The starting design is a 66-residue helical minibinder that lays its second and third helices across a patch of loops on a cupin domain-containing protein from Sporomusa.

Target sequence: MSELKKKSSEGCLDLEQIPWENHLTAAGVKIKPYISRKEHCIDVTCMLVKVPPGVEVPEHIHANQDDVLFPLSGKAIMWIDGVGDFPLIPGVAVRVPKGVRHKIYGVREELLIHDVFFPALI

Starting binder: GEEFWKLLREYAKHDELAYEAYMNAKFVLRMIKKSGDKKKKKKLIKHYKQMKKLIKEYLEREAAKQ

Structure prediction before any mutation:
Amino acid sequence: MSELKKKSSEGCLDLEQIPWENHLTAAGVKIKPYISRKEHCIDVTCMLVKVPPGVEVPEHIHANQDDVLFPLSGKAIMWIDGVGDFPLIPGVAVRVPKGVRHKIYGVREELLIHDVFFPALI
Amino acid sequence: GEEFWKLLREYAKHDELAYEAYMNAKFVLRMIKKSGDKKKKKKLIKHYKQMKKLIKEYLEREAAKQ
Repeated sequence: MSELKKKSSEGCLDLEQIPWENHLTAAGVKIKPYISRKEHCIDVTCMLVKVPPGVEVPEHIHANQDDVLFPLSGKAIMWIDGVGDFPLIPGVAVRVPKGVRHKIYGVREELLIHDVFFPALI
Repeated sequence: GEEFWKLLREYAKHDELAYEAYMNAKFVLRMIKKSGDKKKKKKLIKHYKQMKKLIKEYLEREAAKQ
């Protein structure tokens, strides 16, 4: 019974059981990958991204992936090269094409983002 | 220094996260070199140092798996 209770149902992931990790390059940013090529053999990466107040996601690119994201909670400003600055708030969905410079700043309350990379980043 | 970049380049050949880190570390260094604004340059240098620390930690973990 206890072993069966620990097993999540097929097709349902308990994200609370997945630990937060440090972002590879953005200090203070946490990530929670929950779908990946590495673990699930699928060519997409899905993760949660958590940005504390006063922390930034510095300007960067993803050379080989489209980055599709939307905030679940919190507020920030996002900049995308060729687009400019705009509020990153719940209800906004963003696509950053591969190779396009972007950053996130102005985080005043903890920002939680759902983030998808295609093809898979990990 | 040079050992950091050698190791990062080597992992970048077969590790997509290492490749991303490699490209973005190069990108930040370019921005530092081209920046004329003292405040922006100082901020970029801080980010580069933090980024390098995180990348080193990642590479150390990957090396421990071998």

Helix 2 runs along the target's Glu59 to Gln65 stretch and meets its Leu121 and Ile122. Helix 3 covers the target's Leu24 to Ala27 loop and reaches its Glu56 and Pro58. All structures and effects described here come from computation, with nothing measured in an experiment. Each candidate adds mutations to the incumbent, the best design so far, and is compared with it.

Q: Do Glu16Gln and Leu54His together strengthen the binder's hold on the target?

A: No, predicted binding gets far weaker. On helix 2, Glu16 hydrogen-bonds to the target's Asn64 and Gln65, while Leu54 on helix 3 covers the target's Leu24 to Ala27. The candidate has no reliable bound structure. Losing a charge or placing a polar ring against a largely nonpolar loop could be responsible.

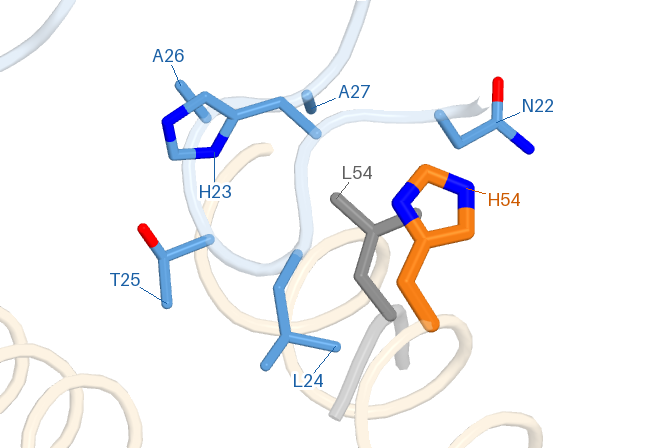
Leu54His beside target residues Asn22 to Ala27, with the old side chain gray, the new one orange and the target's residues blue. Dashes in these pictures mark polar contacts in a single prediction; the text goes by what most predictions agree on, which may be fewer bonds.

Q: Should Glu16Asp with Leu54Ile be considered a gain-of-binding variant?

A: No, it is predicted to lose binding. The shorter Asp16 trades both hydrogen-bond partners and a contact with target Leu121 for a salt bridge to target Arg37. Ile54 keeps the target's Leu24 and Ala27 but misses Thr25 and Ala26. Both mutations preserve chemistry, so reach and shape probably matter.

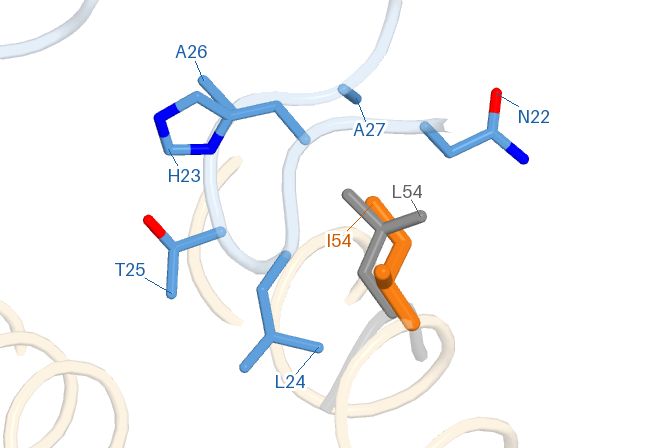
Leu54Ile beside target residues Asn22 to Ala27.

Q: True or false: Met51Asn with Leu54Asn would boost affinity.

A: False; predicted affinity drops sharply. These helix 3 neighbors both rest against the target's Thr25 in the incumbent, and with two asparagines the binder cannot be placed with confidence. Small amides are likely poor substitutes for that greasy surface, though neither mutation can be singled out.

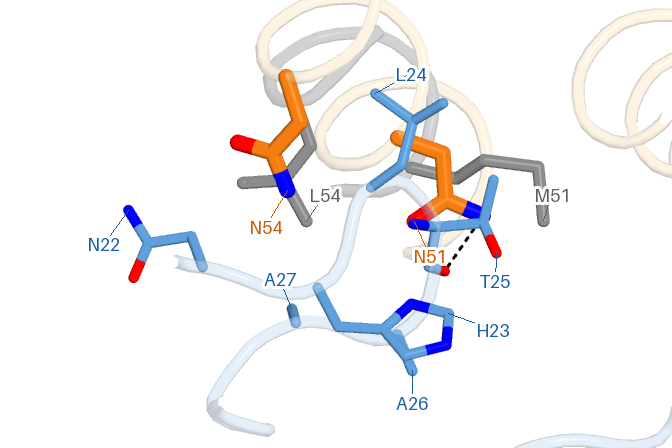
Met51Asn and Leu54Asn with target residues Asn22 to Ala27.

Q: Plainly put, does Glu16Leu with Leu17Val help or harm binding?

A: It harms predicted binding. Leu16 cannot make the glutamate's hydrogen bonds and leans on the target's Arg37 instead. Next along helix 2, Leu17 touches the target's Leu24, Leu121 and Ile122, but the smaller valine loses Leu121. Either loss could account for the decline.

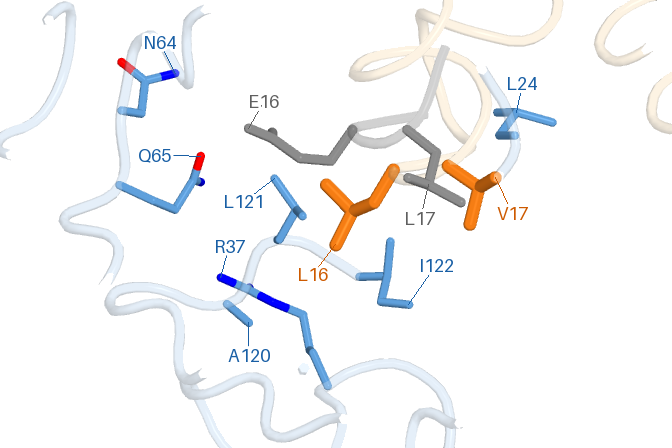
Glu16Leu and Leu17Val among target residues including Leu24, Arg37, Asn64, Gln65 and Leu121.

Q: Will the target be bound less tightly after Asn24Leu and Lys43Tyr?

A: Yes, far less tightly in the prediction. Asn24, midway along helix 2, sits against the target's His60 and Ile61 and hydrogen-bonds to the Ile61 backbone. Lys43 on helix 3 forms a salt bridge with target Glu56. Leucine cannot supply that hydrogen bond and tyrosine lacks the charge, but no dependable complex emerges to show which matters.

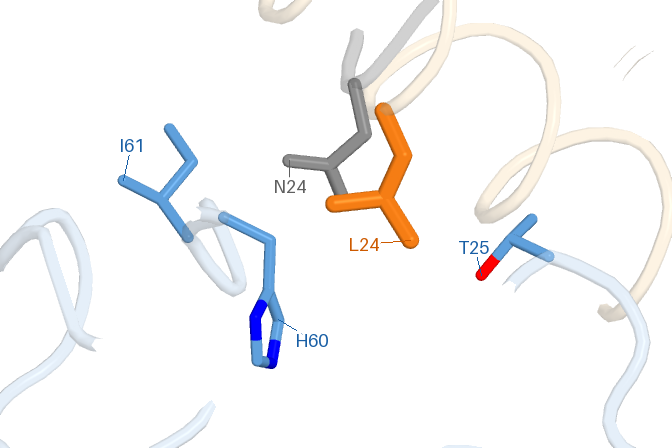
Asn24Leu near the target's Thr25, His60 and Ile61.

Q: Does the Glu20Asp variant still hold the target as well as before?

A: Yes, and it is predicted to hold far better. One carbon shorter, this helix 2 acid keeps its hydrogen bond to target His62 and its contact with target Leu121, while lying less against His62. The binder's Leu17 gains a backbone-to-backbone hydrogen bond with Leu121, its Glu16 settles against target Gln65, and its Phe27 meets target His60. The shorter side chain may let the helix seat more snugly. This candidate becomes the incumbent.

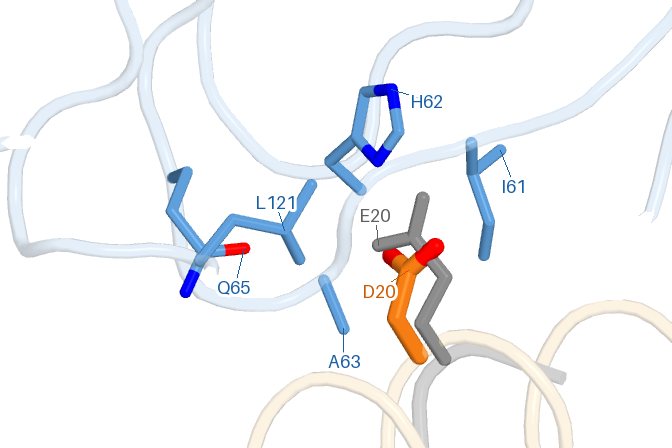
Glu20Asp with the target's Ile61, His62, Ala63, Gln65 and Leu121.

Q: Do Asp15Asn and Leu17Ile strengthen the binder's grip?

A: No, predicted binding stays roughly where it was. Asp15, in the loop before helix 2, only grazes the target's Lys38, and asparagine finds no lasting partner. Ile17 keeps all three of leucine's hydrophobic partners and the backbone hydrogen bond, so an equally large nonpolar side chain seems to serve. Neither mutation is kept.

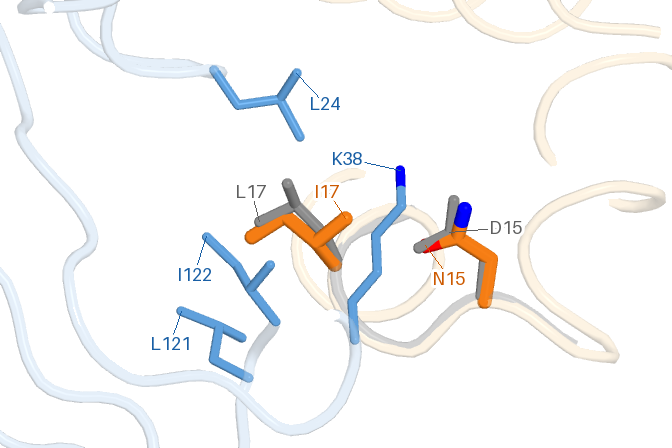
Asp15Asn and Leu17Ile with the target's Leu24, Lys38, Leu121 and Ile122.

Q: Does His47Val count as a gain-of-binding variant?

A: No, it loses binding in the model. Histidine and valine at this helix 3 position both touch the target's Pro58, and the binder's Leu54 even picks up a contact with target Ala26. The contacts don't explain the loss, although a flat ring may cover proline better than a small branched group.

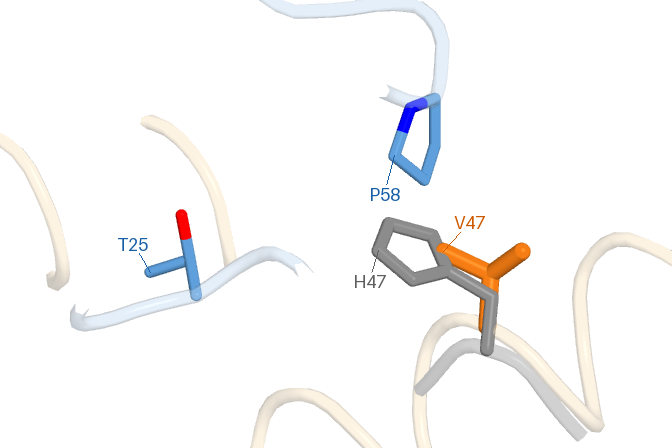
His47Val near the target's Thr25 and Pro58.

Q: True or false: Met31Arg would raise affinity for the target.

A: False; predicted affinity stays about level. Met31 on helix 2 lies against the target's Glu59, and arginine keeps that contact while adding a salt bridge. Water competes strongly for charged groups, which may be why the new pairing brings no clear benefit. Methionine stays.

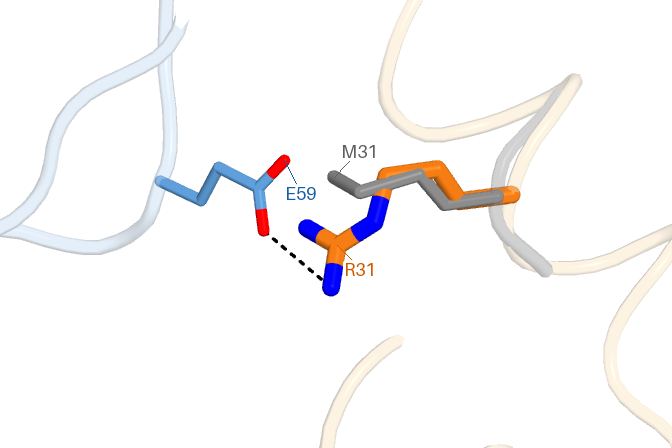
Met31Arg next to the target's Glu59.

Q: In plain terms, does Asp20Leu help or harm?

A: It harms predicted binding badly. Leucine has about the shape of aspartate but cannot hydrogen-bond to the target's His62, and the candidate yields no trustworthy bound arrangement. Position 20 appears to need a polar tip as well as a short reach.

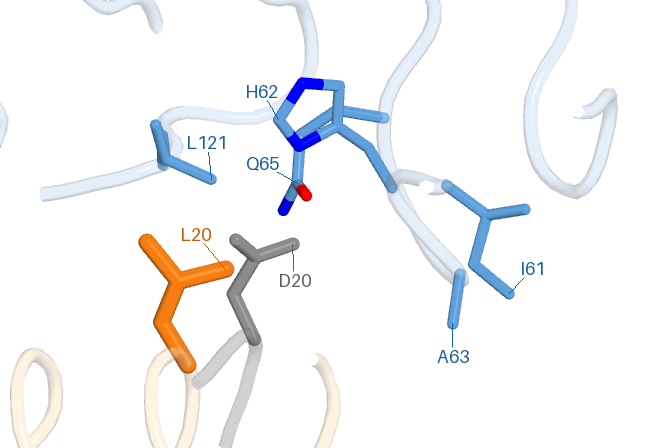
Asp20Leu with the target's Ile61, His62, Ala63, Gln65 and Leu121.

Q: Will binding be looser after Lys43Leu and Gln50Met?

A: Yes, it is expected to be much looser. On helix 3, Leu43 gives up the salt bridge to target Glu56 and makes no stable contact in its place. Met50 touches target Ala27 just as glutamine does. The lost polar link is the visible change, but the methionine may contribute too.

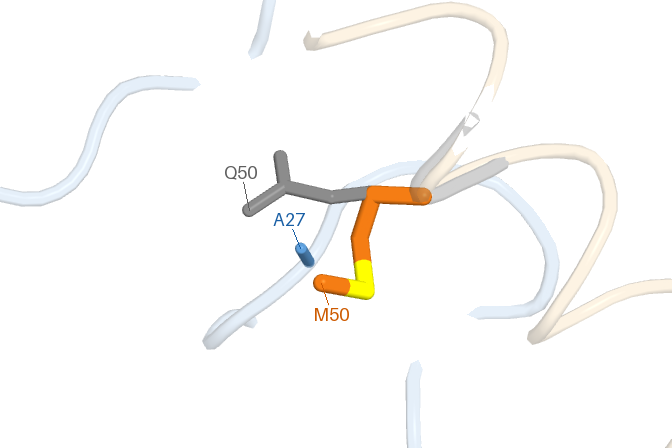
Gln50Met next to the target's Ala27.

Q: With Glu16Gly and Tyr19Asn, does the binder hold on as well as before?

A: No, it is predicted to hold far less well. Gly16 makes a backbone hydrogen bond to target Leu121 but has no side chain for the target's Asn64 and Gln65. Position 19, also on helix 2, only skims the target's Ala63 and Asn64 either way. The binder's Leu17 loses its backbone bond and Asp20 shifts from Leu121 toward Ala63, suggesting a reseated helix, perhaps loosened by the flexible glycine.

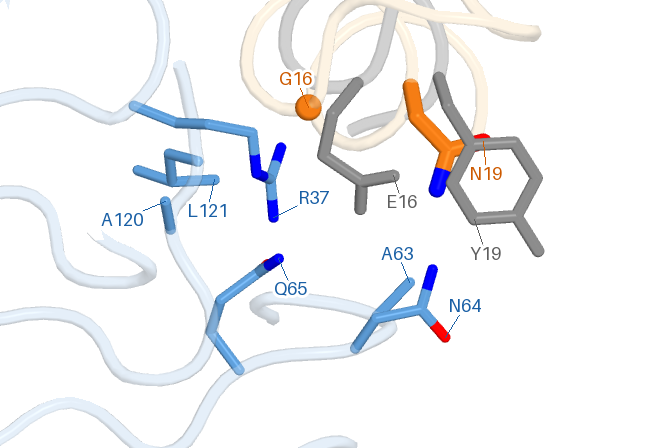
Glu16Gly and Tyr19Asn among target residues including Ala63, Asn64, Gln65 and Leu121.

Q: Do Asp15Pro and Asp20Glu tighten the hold on the target?

A: No, computed binding gets far weaker, and the binder's placement becomes uncertain. Restoring the longer acid opposite target His62 undoes the earlier gain, which probably explains much of this. The starting design does dock with Glu20, however, so a rigid proline just ahead of helix 2 may add its own cost.

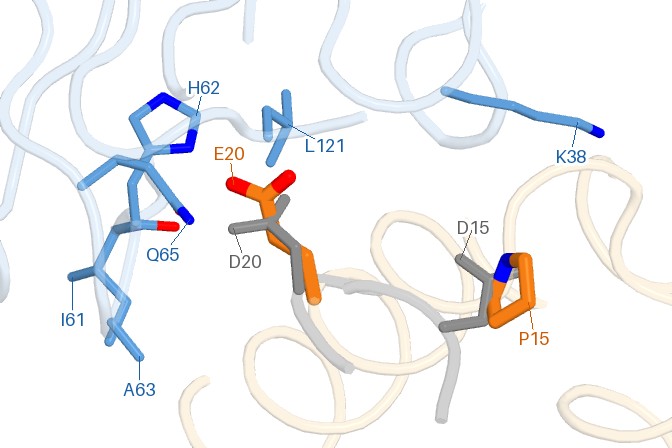
Asp15Pro and Asp20Glu with target residues including Lys38, His62 and Leu121.

Q: Is Glu16Trp a gain-of-binding variant?

A: No, it is predicted to lose a great deal of binding. Glutamate's hydrogen bonds to the target's Asn64 and Gln65 disappear, and the big ring merely brushes the target's Arg37, Asn64, Ala120 and Leu121. This single mutation suggests that bulk cannot replace a well-placed polar group here.

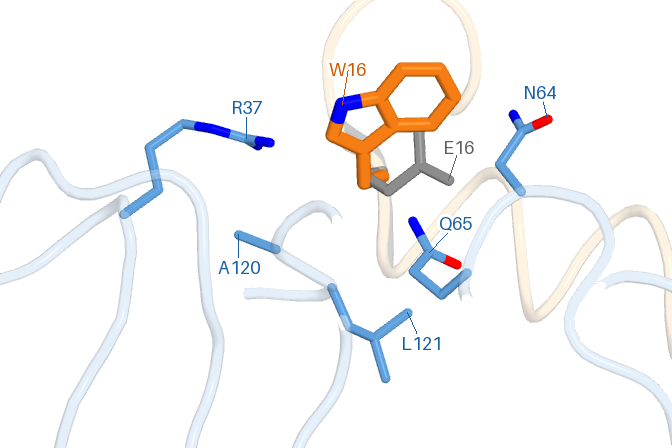
Glu16Trp among the target's Arg37, Asn64, Gln65, Ala120 and Leu121.

Q: True or false: Lys43Tyr on its own would boost affinity.

A: False; computed affinity is about unchanged. Tyrosine replaces the salt bridge to target Glu56 with a hydrogen bond, so a polar link seems sufficient without the charge. That points to Asn24Leu as the likelier problem in the earlier pair, though the incumbent has changed since then. Lysine stays.

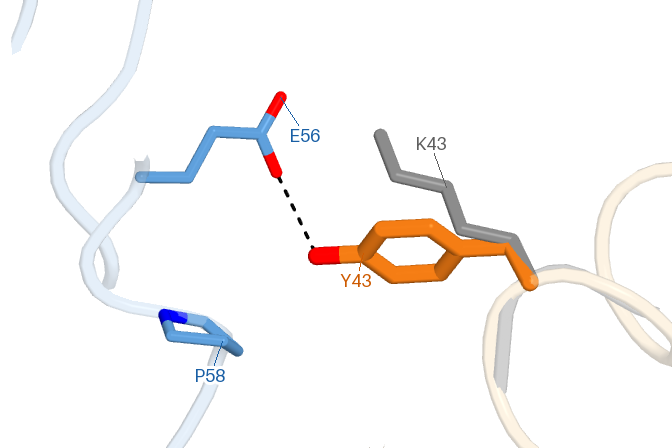
Lys43Tyr near the target's Glu56 and Pro58.

Q: Simply put, does Asn24Gln with Glu62Ile help or harm?

A: It does substantial harm to predicted binding. The longer Gln24 hydrogen-bonds to the target's Thr25 and loses the Ile61 backbone. Near the end of helix 3, the binder's Glu62 has only a faint contact with target Lys38, and isoleucine makes no persistent one. The redirected amide looks the likelier cause, but this pair cannot prove it.

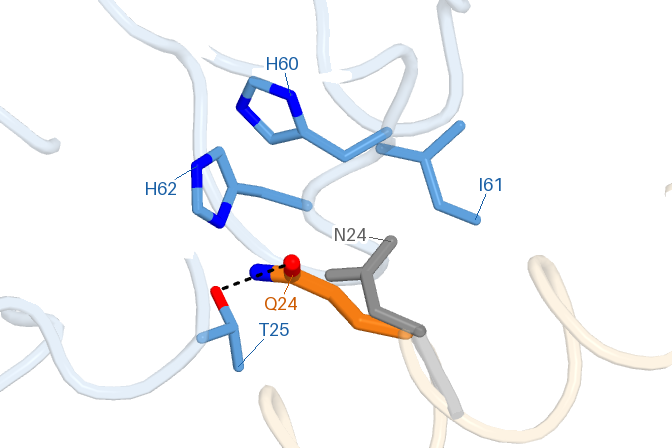
Asn24Gln with the target's Thr25, His60, Ile61 and His62.

Q: Will the target be held less tightly after Met23Glu and Phe27Leu?

A: No, more tightly, according to the prediction. Both sit on helix 2, where position 23 hardly reaches target Ala63 before or after. Phe27 touches the target's Glu59, His60 and Arg101, whereas Leu27 keeps only His60. These contacts don't explain the gain, and neither mutation can take the credit alone. Both are carried into the new incumbent.

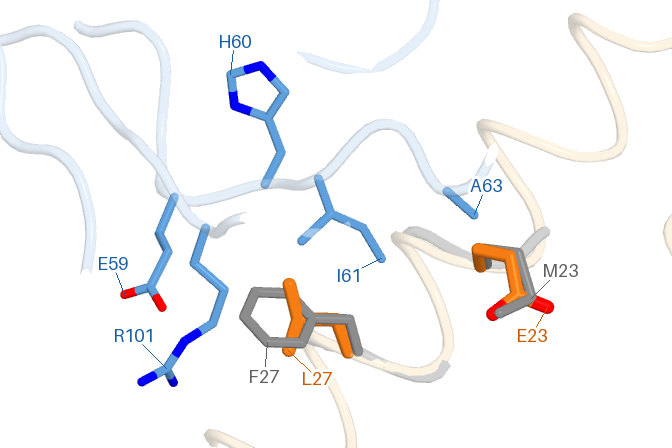
Met23Glu and Phe27Leu with the target's Glu59, His60, Ile61, Ala63 and Arg101.

Q: Does the Tyr19Phe variant hold the target as well as the incumbent does?

A: Yes, about as well in the model. Either ring only grazes the target's Ala63 and Asn64 from helix 2, so the hydroxyl appears to contribute little. Tyrosine stays.

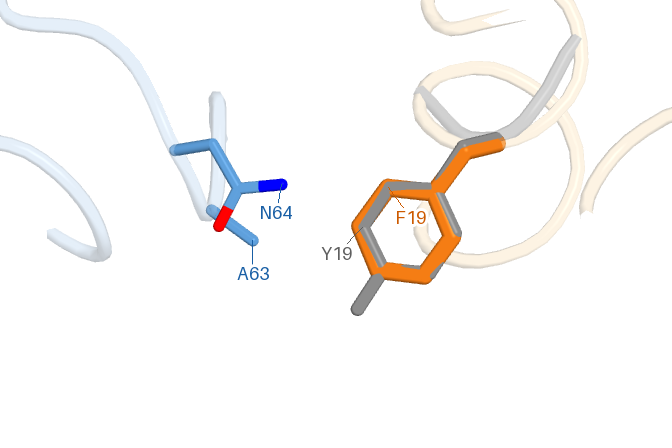
Tyr19Phe beside the target's Ala63 and Asn64.

The best design overall carries Glu20Asp, Met23Glu and Phe27Leu. It is predicted to bind far better than the start, with a confidently modelled interface that also includes a salt bridge from its Glu62 to the target's Lys38.

Final binder: GEEFWKLLREYAKHDELAYDAYENAKLVLRMIKKSGDKKKKKKLIKHYKQMKKLIKEYLEREAAKQ

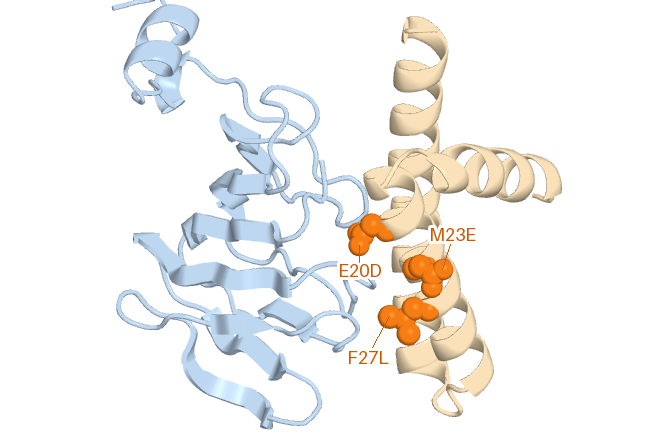
The final complex, with the target pale blue, the binder pale orange and the side chains that differ from the start as orange spheres.

Against this target, the predictions favor polar side chains of the right length on helix 2: Asp20 for the target's His62, Glu16 for its Asn64 and Gln65, and Asn24 for its Ile61 backbone. Position 20 has the clearest evidence, while position 24 is only ever changed in pairs. Leucine or isoleucine suits position 17, against the target's Leu24, Leu121 and Ile122, and Leu27 is favored in combination with Glu23.

On helix 3, the predictions favor keeping nonpolar Met51 and Leu54 over the target's Leu24 to Ala27 loop, histidine at 47 against its Pro58, and a hydrogen-bond donor such as lysine or tyrosine at 43 for its Glu56. They argue against greasy replacements for the polar anchors, lengthening the side chains at 20 or 24, and polar groups at 54. An extra salt bridge is no guarantee of better predicted binding, and fit appears to matter more than how much a side chain touches.